# Refining a minibinder against ferredoxin

The target is ferredoxin from Actinomycetes.

Target sequence: MSDTQWRLEVDRHLCISSGMCVGIAPDHFELEGDGSHATADVVDQDEAVVDAAESCPVEAIRVLSAASGDLVAPAD

Starting binder: SFKHMSLAEKVAMHILYVLSMSAKEGGEHVRRIAERLLREAREKMREGATRRNMIELLRELIEEIKNEPELAHVRSIFEGLLAVLQ

Predicted starting complex, target first:
């Protein structure tokens, strides 16, 4: 069960608040006055959150395996 | 997928996204400006979405909207993107 879930981390201090992560993954992110944040910290796997993390030029979004803590996105 | 995009290409996509949303959601004044800037951004990108080209584009976009209070948030985003490339 937990090995199919991801943990989402957003660094609000790095976030430039473009809103693109919300556009890519509206079920998982929302834009607040102090930047983007995850609507839930632990989620079922969804490619949309990987896309959001990979699209960010400042790498403000990290996707981690909930079970292992390994970084899923952004890769490379 | 975004996995293989360069930093400059990610910045280019963010420029287009921000301007597109401004054109879609803005009032008539903002829409006219955003649509013009979108055309300029797309023309610059046809030369290649390189780091140098995106720096040049961002400086031009920031200058063009510096006195537009309805686009102050867009200017702030562009300044952040410029900082990422510098």
């Amino acid at each position: 069960m937990s090995d199919t879930q991801w943990r989402l981390e957003v660094d609000r201090h790095l976030c430039i608040s473009s809103g693109m992560c919300v556009g890519i993954a509206p079920d998982h992110f929302e834009l607040e006055g102090d930047g983007s944040h995850a609507t839930a910290d632990v989620v079922d796997q969804d490619e949309a959150v990987v896309d959001a993390a990979e699209s960010c030029p400042v790498e403000a979004i990290r996707v981690l395996s909930a079970a292992s803590g390994d970084l899923v996105a952004p890769a490379d | 997928s975004f996995k293989h995009m360069s930093l400059a290409e990610k910045v280019a996509m963010h420029i287009l996204y921000v301007l597109s949303m401004s054109a879609k959601e803005g009032g008539e004044h903002v829409r006219r400006i955003a649509e013009r800037l979108l055309r300029e951004a797309r023309e610059k990108m046809r030369e290649g979405a390189t780091r140098r080209n995106m720096i040049e584009l961002l400086r031009e976009l920031i200058e063009e909207i510096k006195n537009e209070p309805e686009l102050a948030h867009v200017r702030s985003i562009f300044e952040g993107l410029l900082a990422v490339l510098q």

All structures and binding effects here come from a computer model, not from measurement.

## Round 1

Problem: Leu81, in the binder's fourth helix, rests against target Ile16. What does p.Leu81His do?

Solution: It is predicted to be strongly deleterious, and leucine stays. No reliable binding pose emerges. Polar histidine is probably a poor partner for the hydrophobic isoleucine.

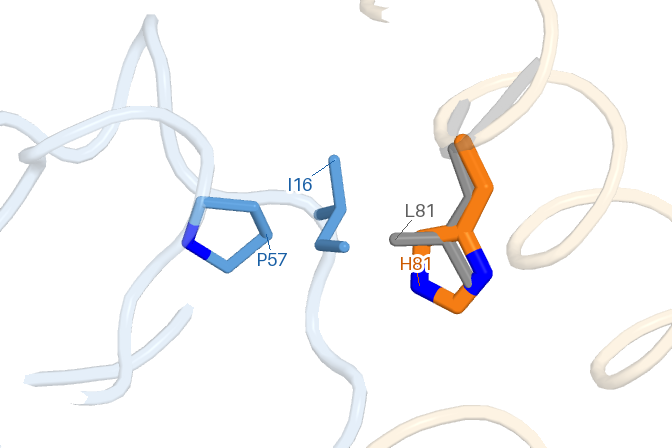
Binder p.Leu81His, overlaid on the earlier pose, with the old side chain gray, the new one orange, and target Ile16 and Pro57 blue. Here and below, any dashes link polar atoms that lie close in one sampled model; the description keeps to bonds found in a majority of the models.

## Round 2

Problem: Val18, in the binder's first helix, touches target loop residue Ser18. How does p.Val18Tyr fare?

Solution: It underperforms badly in silico and is dropped. The model cannot place the binder with confidence, perhaps because tyrosine's ring needs more room than this loop leaves.

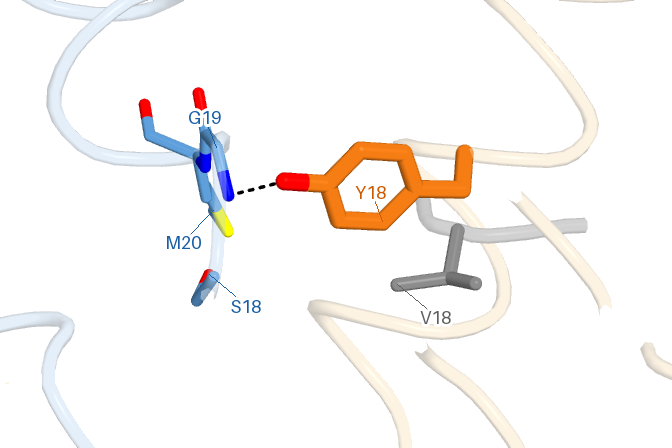
Binder p.Val18Tyr beside target Ser18, Gly19 and Met20.

## Round 3

Problem: The binder's first-helix His14 hydrogen-bonds to the target's Ser18 and Ser55 backbone, and contacts its Met20 and Pro57. What follows from p.His14Asn?

Solution: The predicted effect is positive, and Asn14 enters the working design. The contacts are unchanged, so they do not explain the gain. The smaller amide may make the same hydrogen bonds with less crowding.

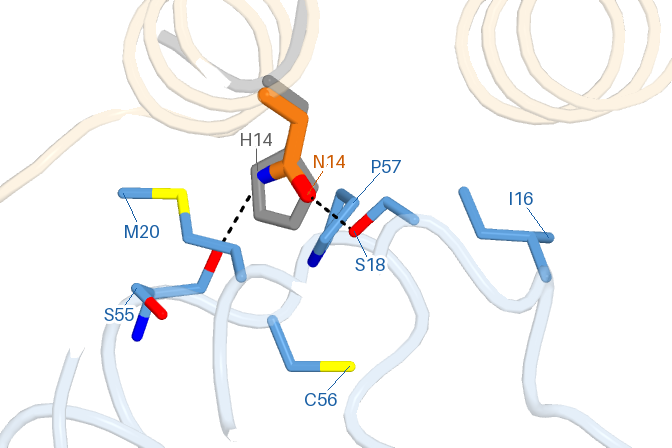
Binder p.His14Asn among target Ser18, Met20, Ser55 and Pro57.

## Round 4

Problem: Tyr17, in the binder's first helix, covers target Ser18, Gly19, Met20 and Gly23, and hydrogen-bonds to the Gly19 backbone. What is the effect of p.Tyr17Thr?

Solution: The variant is a far poorer predicted binder, so tyrosine remains. No convincing complex is found. Glycines leave the target's backbone open to a flat ring, and threonine is probably too short to cover it.

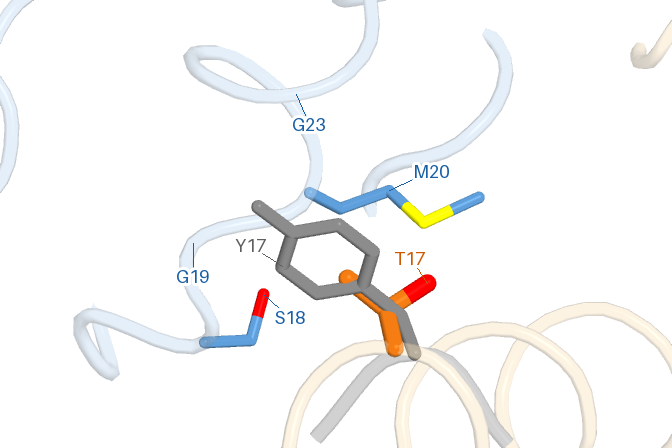
Binder p.Tyr17Thr facing target Ser18, Gly19, Met20 and Gly23.

## Round 5

Problem: Binder loop residue Lys3 touches target Glu54, while binder Asn14 engages target Ser18, Met20, Ser55 and Pro57. What happens with p.Lys3Arg + p.Asn14Phe?

Solution: The pair is predicted to be severely damaging, and neither is kept. The binder's placement becomes uncertain. Phenylalanine cannot make asparagine's side-chain hydrogen bonds, a plausible cause, but arginine's share cannot be separated.

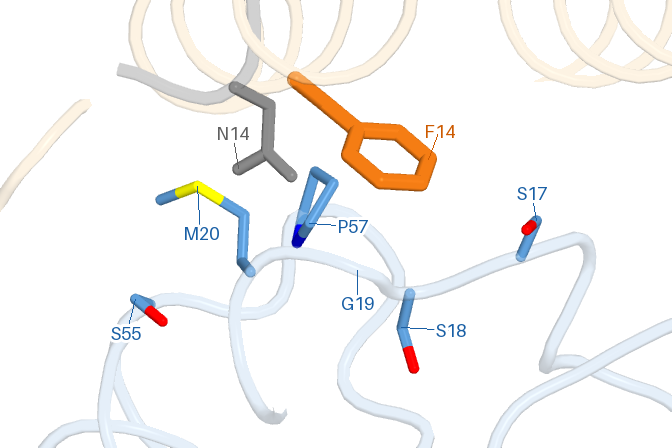
Binder p.Asn14Phe near target Ser18, Met20, Ser55 and Pro57.

## Round 6

Problem: Binder Tyr17 still spans target Ser18, Gly19, Met20 and Gly23. How does p.Tyr17Met compare?

Solution: Its predicted effect is strongly negative, leaving the working design unchanged. Methionine reaches target Met20 and Gly23 but loses Ser18 and Gly19, hydrogen bond included. Binder Asn14 and Met21 now lean on target Ser18 and Gly19, respectively. Even so, a flexible chain appears to be no substitute for a ring.

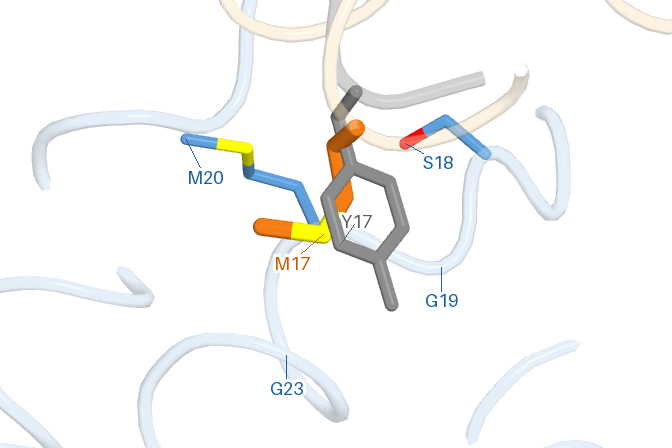
Binder p.Tyr17Met with target Ser18, Gly19, Met20 and Gly23.

## Round 7

Problem: Ile77, in the binder's fourth helix, lies against target loop residues Ser17 and Ser18. What does p.Ile77His bring?

Solution: It is predicted to be highly deleterious and is set aside. The model offers no dependable pose. Although histidine can hydrogen-bond, its ring may be the wrong size or shape for this spot.

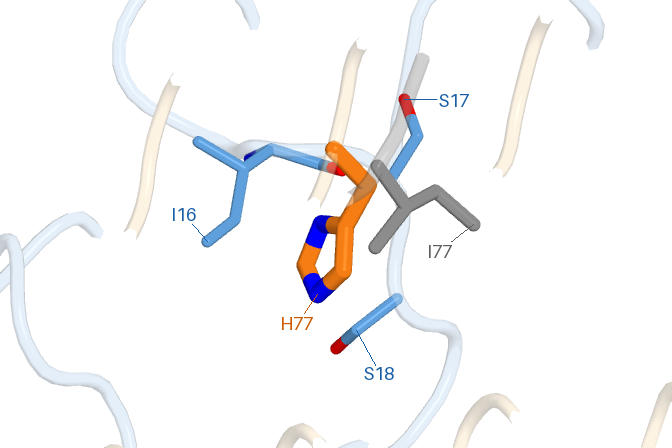
Binder p.Ile77His beside target Ile16, Ser17 and Ser18.

## Round 8

Problem: With binder Ile77 still against target Ser17 and Ser18, what does p.Ile77Thr bring?

Solution: It outperforms the working design in silico and is carried forward. Threonine hydrogen-bonds to the backbone of target Ile16 and Ser17 and touches Ile16 and Ser18, while binder Asn14 also settles against target Ser18. Threonine branches like isoleucine but is smaller, and its hydroxyl likely satisfies the loop's exposed backbone.

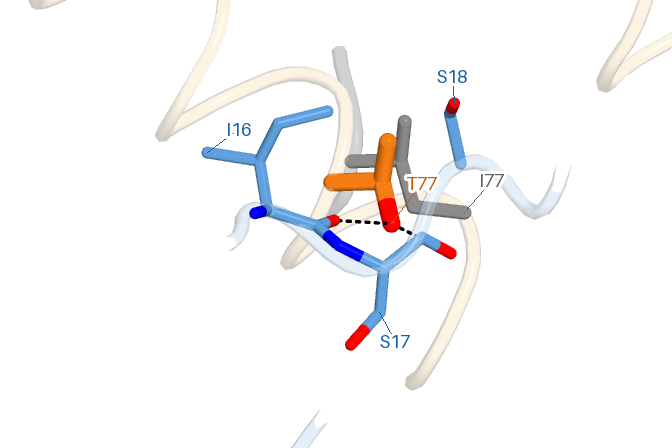
Binder p.Ile77Thr beside target Ile16, Ser17 and Ser18.

## Round 9

Problem: Binder Asn14 meets target Ser18, Met20, Ser55 and Pro57, and the binder's fourth-helix Val84 meets target Val58. How does p.Asn14His + p.Val84Ala fare?

Solution: The result is a poorer predicted binder and is not kept. Histidine retains asparagine's contacts, whereas alanine only grazes target Val58. Round 3 suggests that histidine costs something, and the reduced hydrophobic contact may add to that.

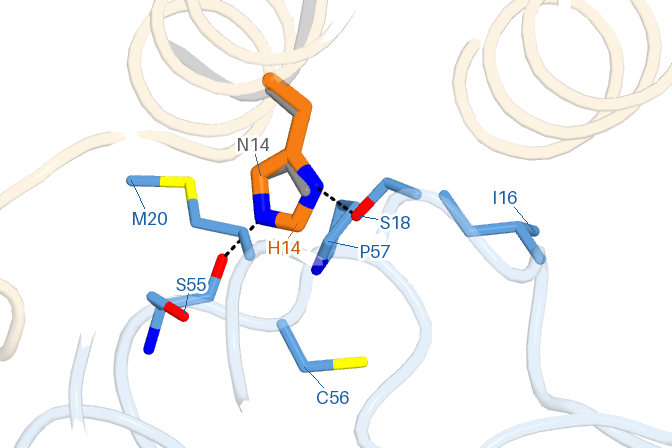
Binder p.Asn14His among target Ser18, Met20, Ser55 and Pro57.

## Round 10

Problem: Binder loop residue Phe2 sits against the target's helical residues Met20, Ile24, Asp51, Glu54 and Ser55. His73, in the binder's fourth helix, has no lasting target contact. What follows from p.Phe2Trp + p.His73Gln?

Solution: The pair is predicted to be beneficial, and both join the working design. Tryptophan keeps the same partners, and glutamine brushes target Ile16 and Ser17. The larger ring may cover its patch more fully, but neither substitution can be credited alone.

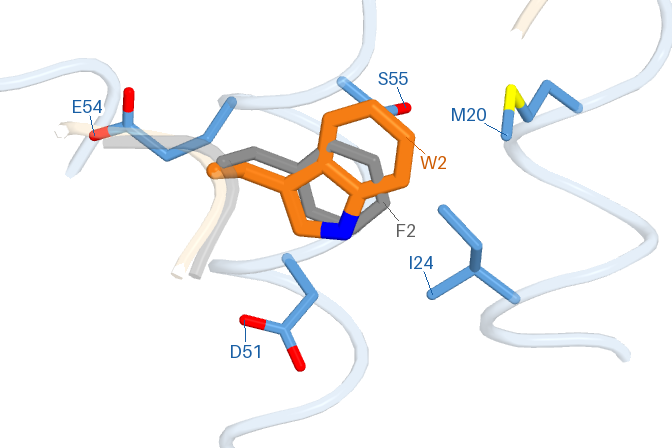
Binder p.Phe2Trp with target Met20, Ile24, Asp51, Glu54 and Ser55.

## Round 11

Problem: Binder Trp2 now occupies that helical patch, and the binder's first-helix Lys10 hydrogen-bonds to the backbone of target Glu54. What does p.Trp2Gln + p.Lys10Thr do?

Solution: This variant underperforms by a wide margin in silico and is discarded. It has no well-defined pose. Losing the aromatic surface, lysine's long reach, or both could be responsible.

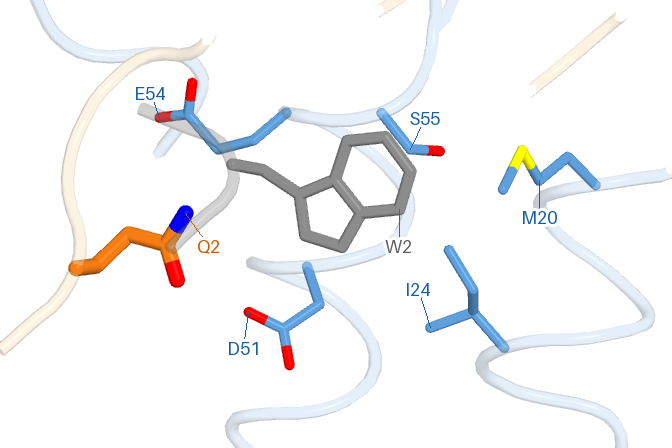
Binder p.Trp2Gln, overlaid on the earlier pose, near target Met20, Ile24, Asp51, Glu54 and Ser55.

## Round 12

Problem: Binder Lys10 still bonds to the target's Glu54 backbone. What is the effect of p.Lys10Tyr?

Solution: The predicted effect is sharply negative, so lysine stays. The complex is no longer modelled with confidence. A flexible, positive side chain probably suits this acidic neighbourhood better than a rigid, neutral ring.

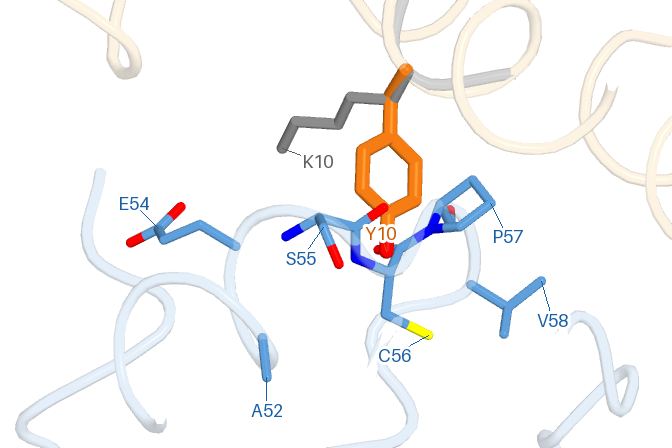
Binder p.Lys10Tyr, overlaid on the earlier pose, near target Glu54, Ser55 and Pro57.

## Round 13

Problem: Binder Tyr17 now lies over target Gly19, Met20 and Gly23, without its earlier hydrogen bond. How does p.Tyr17Phe compare?

Solution: It is predicted to be roughly neutral, and the working design keeps tyrosine. Phenylalanine touches the same residues. Together with the threonine and methionine results, this suggests that the ring matters much more than the hydroxyl.

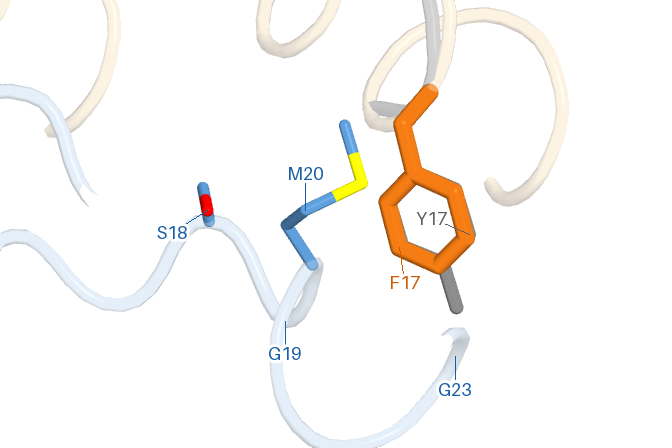
Binder p.Tyr17Phe facing target Ser18, Gly19, Met20 and Gly23.

## Round 14

Problem: Val11, in the binder's first helix, makes only glancing contact with target Pro57. What happens with p.Val11Met?

Solution: It is predicted to be very damaging, and valine is retained. Methionine makes fuller contact with target Pro57, but binder Val84 loses its contact with target Val58. The longer side chain may wedge the neighbouring surfaces apart.

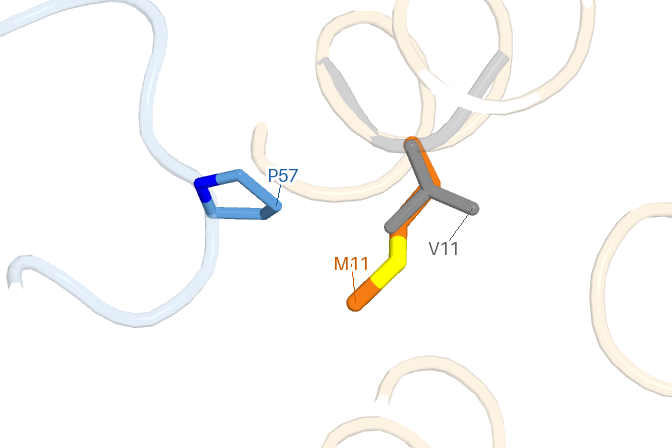
Binder p.Val11Met next to target Pro57.

## Round 15

Problem: Gly80, in the binder's fourth helix, just skims target Ile16. What does p.Gly80Val do?

Solution: It yields a much poorer predicted binder, so glycine stays. Valine presses on target Ile16, and binder Tyr17 picks up target Ser18. However, binder Asn14 parts from target Met20, binder Leu81 parts from target Ile16, and binder Thr77 loses its hydrogen bond to target Ser17. The added bulk likely shifts the helix against the loop.

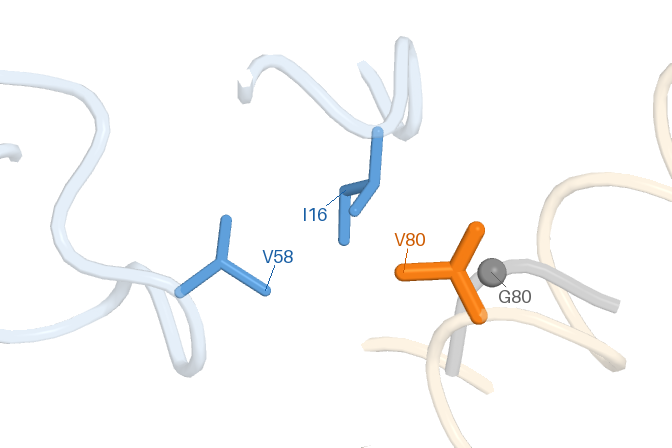
Binder p.Gly80Val with target Ile16 and Val58.

## Round 16

Problem: Binder Trp2 contacts target Met20, Ile24, Asp51, Glu54 and Ser55. How does p.Trp2His fare?

Solution: It underperforms heavily in silico, and tryptophan remains. Histidine keeps only target Glu54, although binder Lys10 gains contact with target Pro57. The smaller, more polar ring seems unable to cover the hydrophobic surface of target Met20 and Ile24.

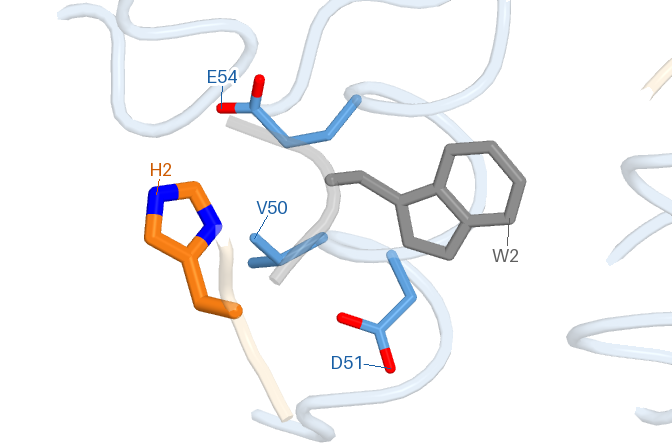
Binder p.Trp2His, with the earlier binder overlaid on the new pose, near target Val50, Asp51 and Glu54.

## The resulting design

The best design overall comes from round 10 and carries p.Phe2Trp + p.His14Asn + p.His73Gln + p.Ile77Thr. It is a far better predicted binder than the starting design, with a confidently modelled interface.

Final binder: SWKHMSLAEKVAMNILYVLSMSAKEGGEHVRRIAERLLREAREKMREGATRRNMIELLRELIEEIKNEPELAQVRSTFEGLLAVLQ

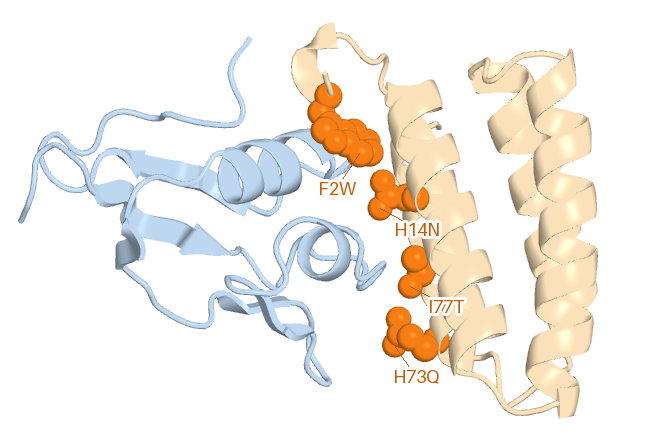
The final complex, with the target pale blue, the binder pale orange, and side chains that differ from the start as orange spheres.

## What does this target want from a binder?

The predictions favor aromatic rings at binder positions 2 and 17. Position 2 suits a large hydrophobic ring over target Met20 and Ile24, with tryptophan in the best design. Position 17 takes tyrosine or phenylalanine across target Gly19, Met20 and Gly23.

Beside the target's Ile16 to Ser18 loop, they favor compact hydrogen-bonding side chains: asparagine at binder position 14 and threonine at 77, both ahead of histidine. They also favor keeping binder Lys10 for the target's Glu54 backbone, and hydrophobic binder Leu81 and Val84 against target Ile16, Pro57 and Val58. Binder Leu7 and Met13 touch target Pro57 and Met20, respectively, but are untested.

The predictions argue against replacing the aromatic rings with smaller or polar groups, putting histidine at binder position 81, or adding bulk at binder Val11, Val18 and Gly80. In such tight places, a new contact can cost more than it brings if neighbouring contacts are lost.